Client: How can an antibody grip a site where greasy side chains sit among acids and bases, when burying a charge without a partner is so costly? The target is a VRR-NUC domain-containing protein from Pseudomonas.

Target sequence: MGVNFIPSEHDEQCALIQWFDLQYPALKERLAAVPNAGKMPAHVGRKMNLEGRRKGYPDLQLLIPHNGYHGLIVEMKRVKGGKIEPEQLEWLEWFAAMGYRAVVCKGFEAAKLVIVEYLDGFSFNKNHKV

Starting antibody Fv: VH: EVKLLESGPGLVQPSQTLSLTCTVSGFSLTKYGVSWVRQPPGKGLEWIAAIYYSGRKEYNSALKSRLSINRDTSKSQVFLKMNSLQTEDTAIYFCTRIDPLTPFDYWGPGTMVTVSS VL: DIQMTQSPPSLSASLGDKVTITCQASQDVDIFLAWYQQKPGKAPRQLIRYVEYLSLGTPSRFSGSGSGRDFSFSISNVASEDIASYYCLQYDGGFTFGAGTKLEIK

Modelled complex:
Amino acid sequence: MGVNFIPSEHDEQCALIQWFDLQYPALKERLAAVPNAGKMPAHVGRKMNLEGRRKGYPDLQLLIPHNGYHGLIVEMKRVKGGKIEPEQLEWLEWFAAMGYRAVVCKGFEAAKLVIVEYLDGFSFNKNHKV
Amino acid sequence: EVKLLESGPGLVQPSQTLSLTCTVSGFSLTKYGVSWVRQPPGKGLEWIAAIYYSGRKEYNSALKSRLSINRDTSKSQVFLKMNSLQTEDTAIYFCTRIDPLTPFDYWGPGTMVTVSS
Amino acid sequence: DIQMTQSPPSLSASLGDKVTITCQASQDVDIFLAWYQQKPGKAPRQLIRYVEYLSLGTPSRFSGSGSGRDFSFSISNVASEDIASYYCLQYDGGFTFGAGTKLEIK
């Protein structure tokens, strides 16, 4: 039974990105990941921090204004055993205060439902005149 | 300032339908959901129903067959209807605001509903 | 449906005591657990969200812990203004309150 496997956060995020691009071909690539900290040599980590990497910054962003929000910000967690770190919660609360829709999602299925809900009623007409 | 205010009939008879209104100000129903929570006298809190910012609805499964939640975003109002009232439905009914990060962050003062002959 | 079993249903404390209230979920609710305070005749107020994070205006003598199905809420240095009922709330699937705990001061 393939569904008894608990995918890593990486696996869930990869599935979500692939699903999004197929489900919303007119919006392909607009659900974007922000590089997060991982295991790396210390000098690489210092370079990324100097370049503006921020501890706890949310995993995914969809910067399409809709329903009075400036965009959708998603923090991905594993289906089970995930944690939210203080810095992650602080970032999510910051985005919510700034007029974004900010959410914590347990895996691919939860994130999919959130995105479908967020984009409900959204219309992108690439042939529409200016 | 975020505010929620419940209004309703006060006294209703068994088998009748309860109609409650939550009037909100200081936020838009297109950005925040609203939920109904009730509390029988001397008892605990019971979630009843929610309507989210998208218009999506969710009901307490034990009560679902008797409930309807709706909204009018242009009037900043959320409505709860409960059919087939019984004396056990006597409670203070609160409306409260929802967002995905901070559930039930602001509450109305509640309105007492008494179901009695 | 997710059920929440809260205990004790009531407790009595002296000023300055530490008290602890527990909630157990019928299934894993992960970190989606909040605590509310309700003073007599008032609407509830959120004290804690995401198990352990103090909501705005919550004094630091309040704390929460736990994960999965088992959660605890504690008040250290109980004060007279803490006379209230306390409720856990799961918000992982739908919303379910615990039955509540009434705190009284001897």
């Amino acid at each position: 039974m393939g569904v008894n496997f608990i995918p890593s956060e990486h696996d869930e995020q990869c599935a979500l990105i692939q699903w999004f691009d197929l489900q919303y071909p007119a919006l392909k690539e607009r659900l974007a990941a922000v590089p997060n900290a991982g295991k790396m040599p210390a000098h690489v980590g210092r370079k990324m921090n100097l370049e503006g990497r921020r501890k706890g910054y949310p995993d995914l962003q969809l910067l399409i204004p809709h329903n009075g929000y400036h965009g959708l910000i998603v923090e991905m967690k594993r289906v089970k055993g995930g944690k939210i770190e203080p810095e992650q919660l602080e970032w999510l609360e910051w985005f919510a205060a700034m007029g974004y829709r900010a959410v914590v999602c347990k895996g691919f299925e939860a994130a999919k439902l959130v995105i479908v809900e967020y984009l409900d009623g959204f219309s992108f007409n690439k042939n529409h005149k200016v | 300032e975020v505010k929620l205010l419940e209004s309703g009939p006060g006294l209703v008879q068994p088998s009748q339908t309860l109609s409650l209104t939550c009037t909100v100000s200081g936020f838009s129903l297109t950005k925040y959901g609203v939920s109904w929570v009730r509390q029988p006298p001397g008892k605990g809190l019971e979630w009843i129903a929610a309507i989210y910012y998208s218009g999506r609805k969710e009901y307490n499964s034990a009560l679902k067959s008797r409930l309807s939640i709706n909204r009018d975003t242009s009037k900043s109002q959320v409505f709860l209807k409960m059919n087939s009232l019984q004396t056990e439905d006597t409670a203070i009914y609160f409306c409260t605001r929802i967002d995905p990060l901070t559930p039930f962050d602001y509450w109305g003062p509640g309105t007492m509903v008494t179901v009695s002959s | 449906d997710i059920q929440m079993t809260q205990s004790p249903p009531s407790l009595s404390a002296s000023l300055g005591d530490k008290v602890t209230i527990t909630c157990q979920a019928s299934q894993d609710v992960d970190i989606f657990l909040a605590w509310y305070q309700q003073k007599p005749g008032k609407a509830p107020r959120q004290l804690i969200r995401y198990v352990e994070y103090l909501s705005l205006g919550t004094p630091s003598r309040f704390s929460g812990s736990g994960s999965g199905r088992d959660f605890s809420f504690s008040i250290s240095n109980v004060a007279s203004e803490d006379i209230a009922s306390y409720y856990c709330l799961q918000y992982d699937g739908g919303f379910t309150f615990g039955a509540g705990t009434k705190l009284e001061i001897k």

Consultant: It has to balance nonpolar contact against polar pairing. At the outset, the heavy chain reaches from Tyr69 and Arg101 to the helices bearing Glu117 and Leu92, while the light chain covers Ile84, Leu89, Val104 and Lys106. H: and L: mark the antibody's heavy and light chains, target residues have no prefix, and numbering is sequential along each chain. Every structure and every effect on binding here comes from a prediction model, not a laboratory test. Each round alters the best design so far, the template.

Client: The first round is L:R49F. Is that favourable or unfavourable for binding?

Consultant: Favourable, by prediction, and it becomes the template. The framework residue L:Arg49 forms a salt bridge with Glu93, whereas L:Phe49 rests against Leu89 on the same helix. H:Leu101 also loses its contact with Ala102. Covering a leucine is probably worth more here than an ion pair that must compete with water.

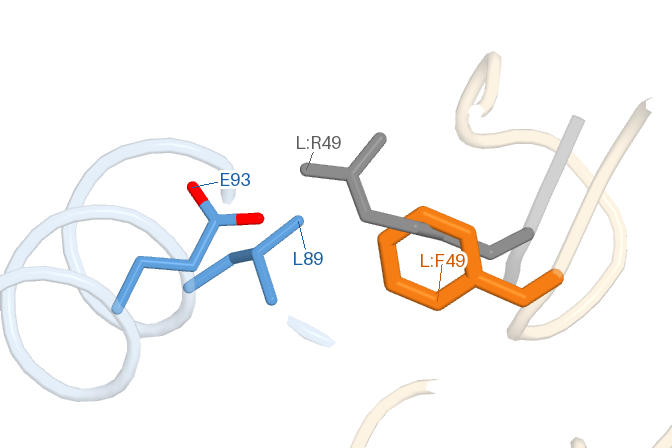
L:R49F beside Leu89 and Glu93, with the old side chain gray, the new one orange and target residues blue. The close-ups each come from a single predicted structure, whose polar contacts are dashed; some don't hold up in repeat predictions, and the text doesn't count them.

Client: Will the target be bound less tightly after L:I31F + L:F32V + L:Y91W?

Consultant: No, more tightly, the model says, so all three changes join the template. In CDR-L1, L:Ile31 meets Lys77 and Ile84; the broader L:Phe31 leaves Lys77 and spreads over Gly82, Ile84, Val104 and Lys106. L:Phe32 leans on Lys106, which L:Val32 only grazes. Neither residue at L:91 keeps hold of the target. Nearby, L:Asp30 gains contact with Lys80, a hydrogen bond to the Gly81 backbone and a salt bridge to Lys106. Moving the ring along may seat the loop better, but no single change can take the credit.

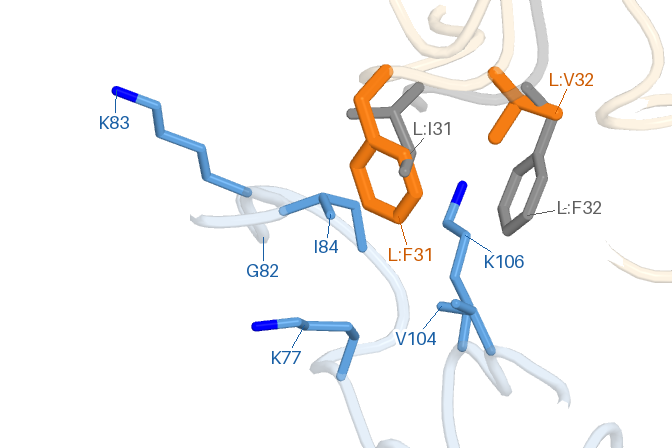
L:I31F and L:F32V with Lys77, Gly82, Lys83, Ile84, Val104 and Lys106.

Client: Is binding worse or better with L:G93N?

Consultant: Neither; predicted binding is about the same, and the template stays. Neither glycine nor asparagine at this CDR-L3 position makes lasting contact with the target, so the added amide seems to have nothing to offer it.

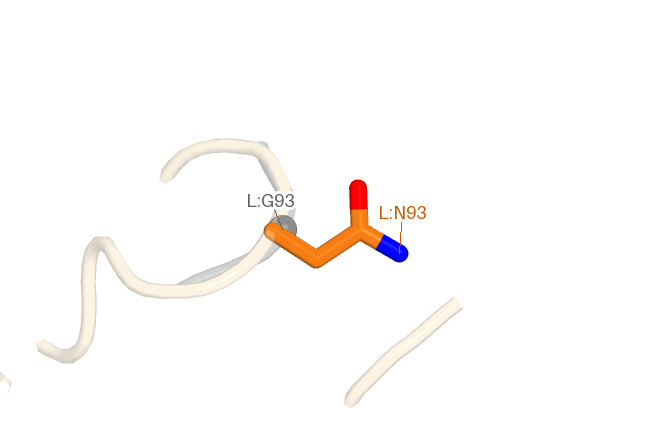
L:G93N, with no target residue near enough to be drawn.

Client: In what direction, if any, would H:L101W move binding?

Consultant: Steeply downward in the prediction, so it is dropped. H:Leu101, in CDR-H3, nestles against Leu92, Glu93 and Val103, where a helix meets a strand. Tryptophan keeps Glu93 and reaches Leu89, but gives up Leu92 and Val103. The indole is probably too bulky to settle where leucine does.

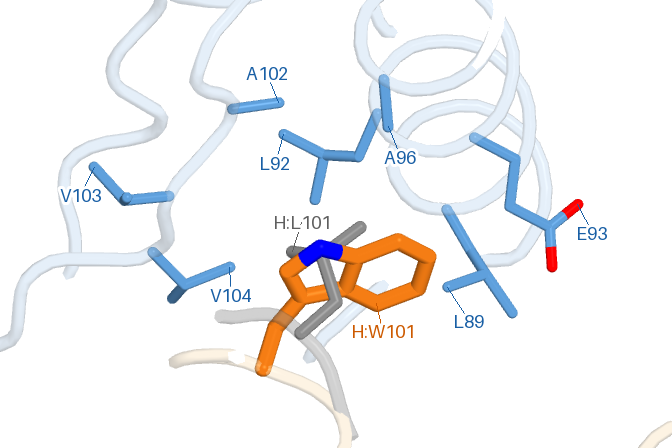
H:L101W among Leu89, Leu92, Glu93, Ala96, Ala102, Val103 and Val104.

Client: Would you call H:Y53I + L:F49L + L:D92S favourable or unfavourable?

Consultant: Strongly unfavourable, as modelled, and the template is unchanged. In the template, H:Tyr53 of CDR-H2 lies against Tyr69, Arg101 and Glu117, L:Phe49 covers Leu89, and L:Asp92 of CDR-L3 pairs with Lys80 and Lys106. The variant cannot be placed reliably, so its contacts are unknown. Removing two rings and a charge may weaken too many places at once, though the blame cannot be divided.

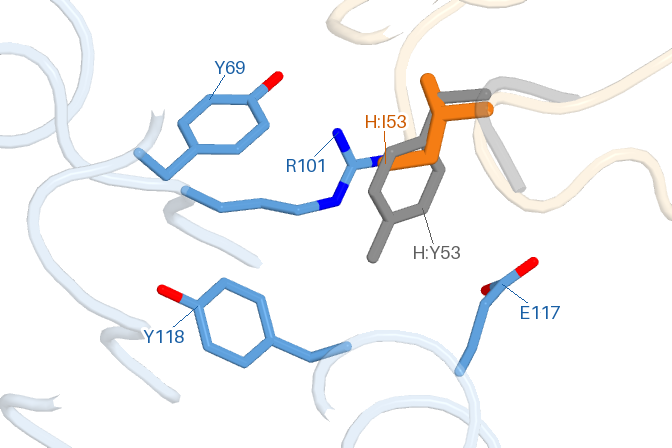
H:Y53I, laid onto the template's pose, with Tyr69, Arg101, Glu117 and Tyr118.

Client: Does the grip loosen after H:K31R + H:Y53N + H:S54H?

Consultant: Yes, the predicted grip is far weaker, and none is kept. In CDR-H1, H:Arg31 preserves the hydrogen bonds of H:Lys31 to Gly68 and Tyr69, but loses the one from its backbone to Arg101. H:His54 hydrogen-bonds to Glu117 just as serine does. H:Asn53 trades the tyrosine's broad contact with Tyr69, Arg101 and Glu117 for a hydrogen bond to Arg101. That lost cover is a plausible cause, although it is not isolated.

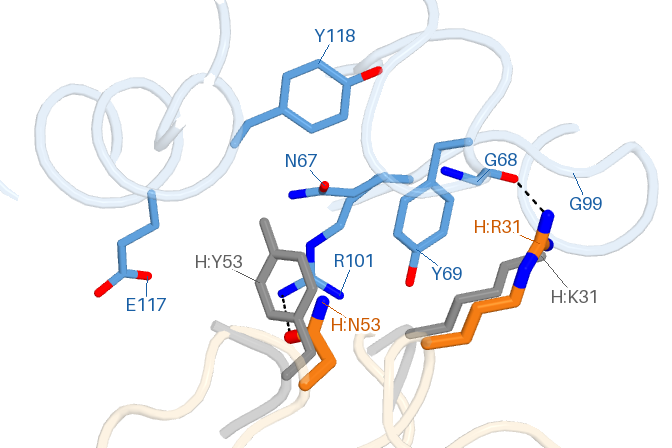
H:K31R and H:Y53N near Asn67, Gly68, Tyr69, Gly99, Arg101, Glu117 and Tyr118.

Client: Is binding worse or better with H:L101I?

Consultant: Neither; it is computed to be essentially unchanged, and leucine stays. Isoleucine retains Leu92 and Glu93 while losing Val103. Since tryptophan also loses Val103, the difference between them may lie in bulk, or in keeping hold of Leu92.

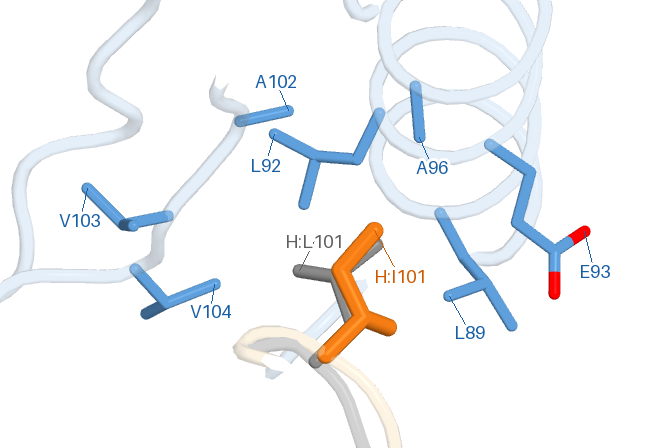
H:L101I among Leu89, Leu92, Glu93, Ala96, Ala102, Val103 and Val104.

Client: Which way, if any, does H:Y53F move binding?

Consultant: It stays put in the prediction, as does the template. Phenylalanine still lies against Arg101 and Glu117, and exchanges Tyr69 for Tyr118. The tyrosine hydroxyl therefore looks dispensable, with the carbon surface doing the work.

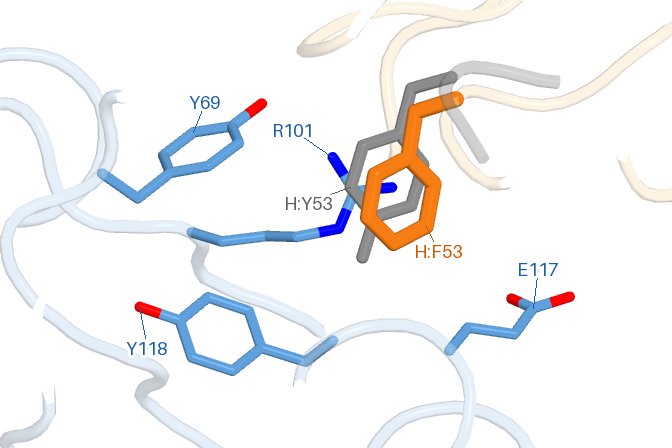
H:Y53F with Tyr69, Arg101, Glu117 and Tyr118.

Client: Is H:Y53L + H:T102A favourable or unfavourable?

Consultant: Favourable, according to the model, and this is the new template. H:Leu53 lets go of Tyr69 but keeps Arg101 and Glu117, whose carbon stems offer nonpolar surface despite their charged tips. Around it, H:Thr30 now meets Asn67, H:Ser54 meets Asp120 and H:Arg56 meets Leu113, while H:Leu101 loses Glu93. The smaller side chain may let the heavy-chain loops settle closer. H:102 has no lasting target contact as threonine or alanine, but it could affect the shape of CDR-H3, so the credit belongs to the pair.

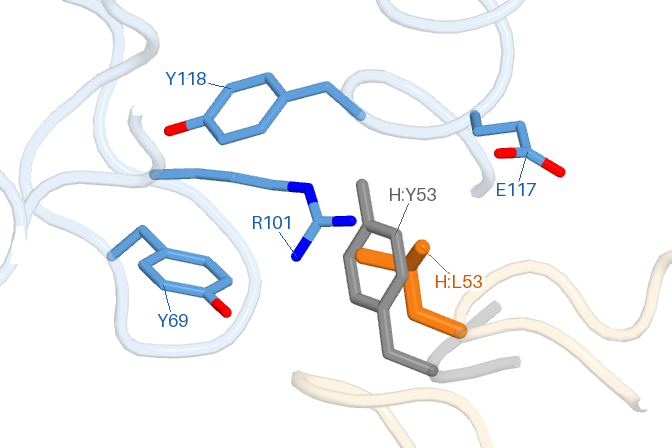
H:Y53L with Tyr69, Arg101, Glu117 and Tyr118.

Client: Will the target be held less tightly after H:Y52R?

Consultant: Yes, less tightly by prediction, so tyrosine stays. H:Tyr52 only brushes Glu117, and arginine does no more, forming no salt bridge. Meanwhile, H:Ser54 loses its hydrogen bond to Glu117. The new charge seems to disturb an existing arrangement without finding a partner of its own.

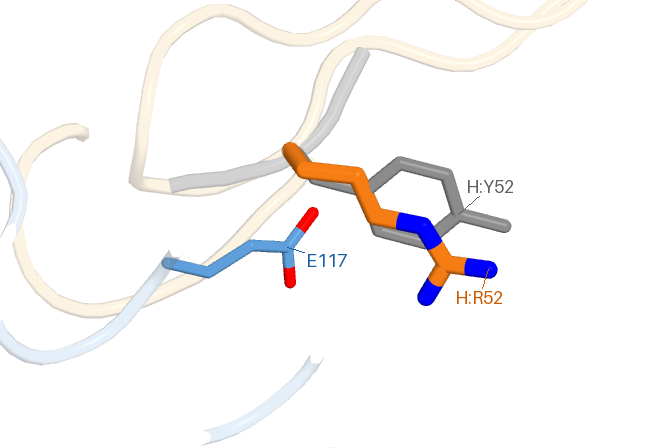
H:Y52R beside Glu117.

Client: Is binding worse or better with H:L53R + L:D30S?

Consultant: Much worse in the model, and both are discarded. H:Arg53 touches Tyr69 and Arg101 but leaves Glu117, and brings its positive charge close to that of Arg101. L:Ser30 keeps the hydrogen bond to Gly81, but loses Lys80 and has only a hydrogen bond in place of the Lys106 salt bridge. H:Lys31 gains a hydrogen bond to Gly68 and L:Val32 closes on Lys106, yet H:Thr30, H:Ser54 and H:Pro100 lose Asn67, Asp120 and Val103, respectively. Both added repulsion and lost attraction could contribute.

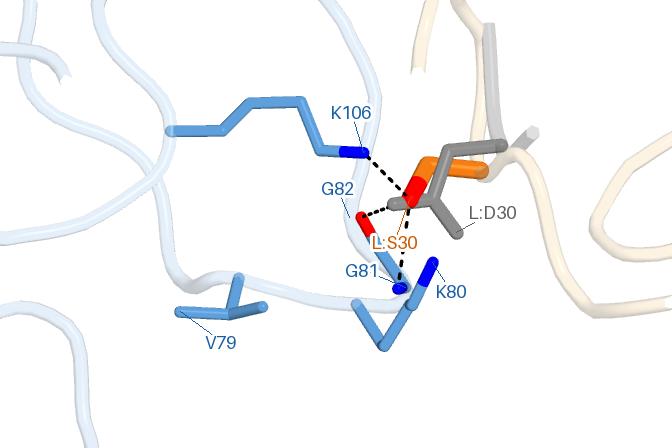
L:D30S with Val79, Lys80, Gly81, Gly82 and Lys106.

Client: In what direction would H:Y52Q + H:L53V + H:S54F take binding?

Consultant: Sharply downward, as computed, so the template stands. H:Gln52 loses even the faint touch on Glu117, and the short H:Val53 merely skims Tyr69 and Arg101. H:Phe54 spreads across Asn67, Tyr69, Arg101, Glu117 and Tyr118, but cannot make the serine's hydrogen bond to Glu117. Despite gains at Gly68 and Glu93, H:Lys31 and H:Pro100 both lose Arg101, and H:Thr30 loses Asn67. The ring may be displacing useful contacts, though its effect cannot be separated from its neighbours'.

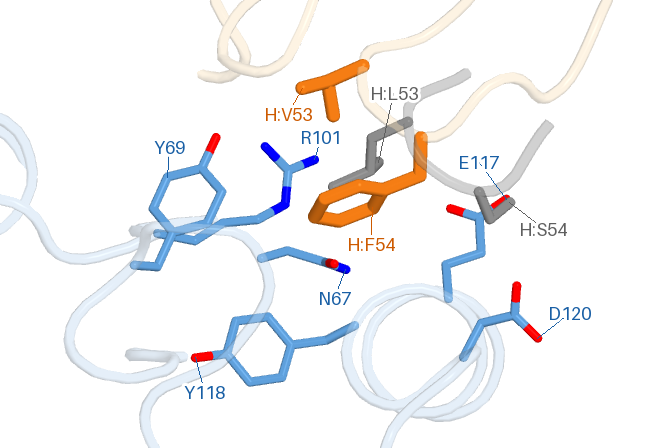
H:S54F and H:L53V with Asn67, Tyr69, Arg101, Glu117, Tyr118 and Asp120.

Client: And H:L53Q, favourable or unfavourable?

Consultant: Unfavourable, the prediction says, and leucine remains. Glutamine touches Arg101 and hydrogen-bonds to it, but abandons Glu117. H:Lys31 gains its bond to Gly68, while the contacts with Asn67, Asp120 and Val103 vanish, as they do in the arginine variant. This change comes alone, so it is the clearest sign that a hydrogen bond here does not replace nonpolar contact spanning Arg101 and Glu117.

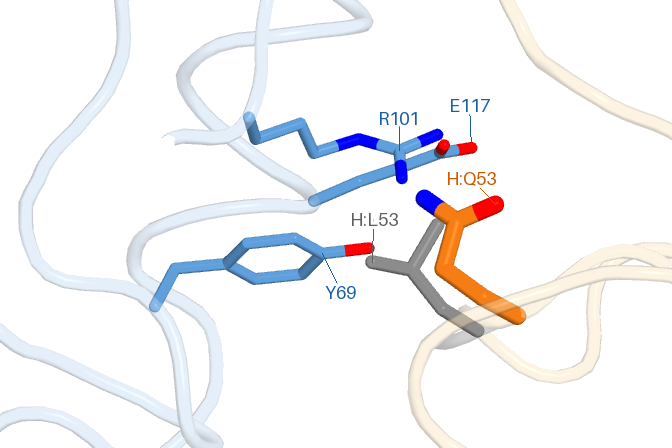
H:L53Q with Tyr69, Arg101 and Glu117.

Client: Is the target bound less tightly after H:L53Y + H:L101F + L:V32L?

Consultant: Yes, far less tightly in the model, and nothing carries forward. H:Tyr53 regains Tyr69, but the contacts with Asn67, Asp120 and Leu113 that arrived with H:Y53L + H:T102A disappear. H:Phe101 keeps Leu92 and Ala102, adds Glu93 and Ala96, and loses Val103. L:Leu32 presses on Lys106, which valine only skims. Three larger side chains may hold the loops away from the target. Tyrosine serves in earlier templates, so it is unlikely to explain so large a fall alone.

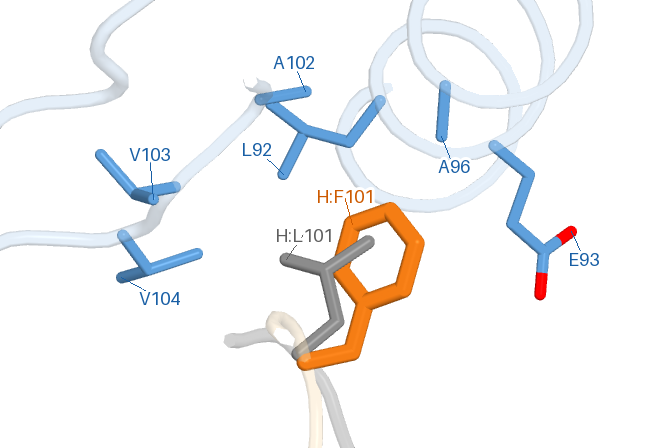
H:L101F among Leu92, Glu93, Ala96, Ala102, Val103 and Val104.

Client: Is binding worse or better with H:L53V + L:D30N + L:Y50V?

Consultant: Far worse by prediction, so the template is retained. The model finds no dependable placement, leaving no new contacts to read. The changes shorten the side chain lying on Arg101 and Glu117, neutralise the acid paired with Lys106, and remove the CDR-L2 ring covering Ile84 and Val104. Any of these could matter.

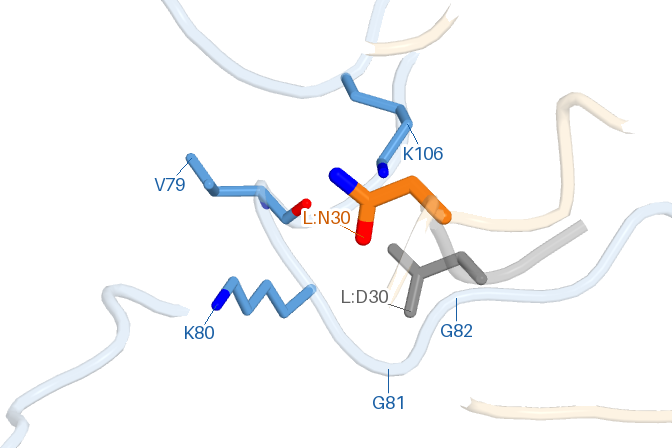
L:D30N, laid onto the template's pose, with Val79, Lys80, Gly81, Gly82 and Lys106.

Client: Which design comes out best overall?

Consultant: The one carrying H:Y53L + H:T102A + L:I31F + L:F32V + L:R49F + L:Y91W. It is predicted to bind far better than the start, with a confidently modelled interface.

Final sequence: VH: EVKLLESGPGLVQPSQTLSLTCTVSGFSLTKYGVSWVRQPPGKGLEWIAAIYLSGRKEYNSALKSRLSINRDTSKSQVFLKMNSLQTEDTAIYFCTRIDPLAPFDYWGPGTMVTVSS VL: DIQMTQSPPSLSASLGDKVTITCQASQDVDFVLAWYQQKPGKAPRQLIFYVEYLSLGTPSRFSGSGSGRDFSFSISNVASEDIASYYCLQWDGGFTFGAGTKLEIK

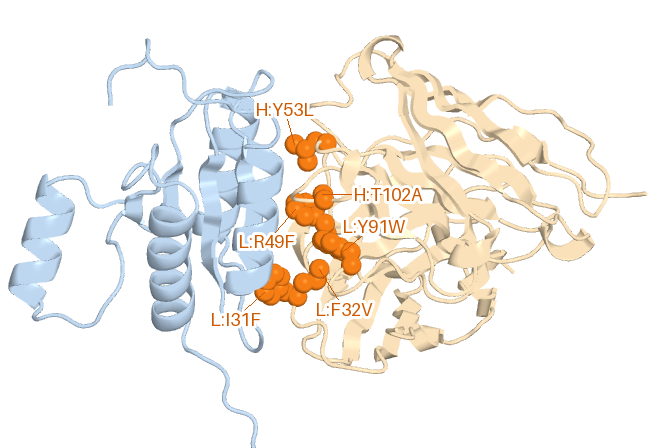
The whole final complex, with the target pale blue, the binder pale orange and side chains that differ from the start as orange spheres.

Client: So what does this target want from a binder?

Consultant: The predictions favour aromatic cover from the light chain: L:Phe49 on Leu89, L:Phe31 and L:Tyr50 over Ile84 and Val104, and L:Tyr53 along Ile84, Pro86 and Leu89. On the heavy chain they favour medium-sized aliphatic side chains, with leucine or isoleucine at H:101 against Leu92, and leucine at H:53 across Arg101 and Glu117, where tyrosine or phenylalanine also serves. H:Pro100 adds contact with Arg101 and Val103.

Polar partners complete the favoured interface. L:Asp30 and L:Asp92 pair with Lys106, H:Ser54 and H:Arg56 hold Glu117, and the H:Lys31 backbone bonds to Tyr69 and Arg101.

Single changes argue against tryptophan at H:101, glutamine at H:53 and arginine at H:52. With less certainty, because the changes come in groups, the predictions also discourage phenylalanine at H:101, valine, isoleucine, asparagine or arginine at H:53, and removing the acids that face Lys106.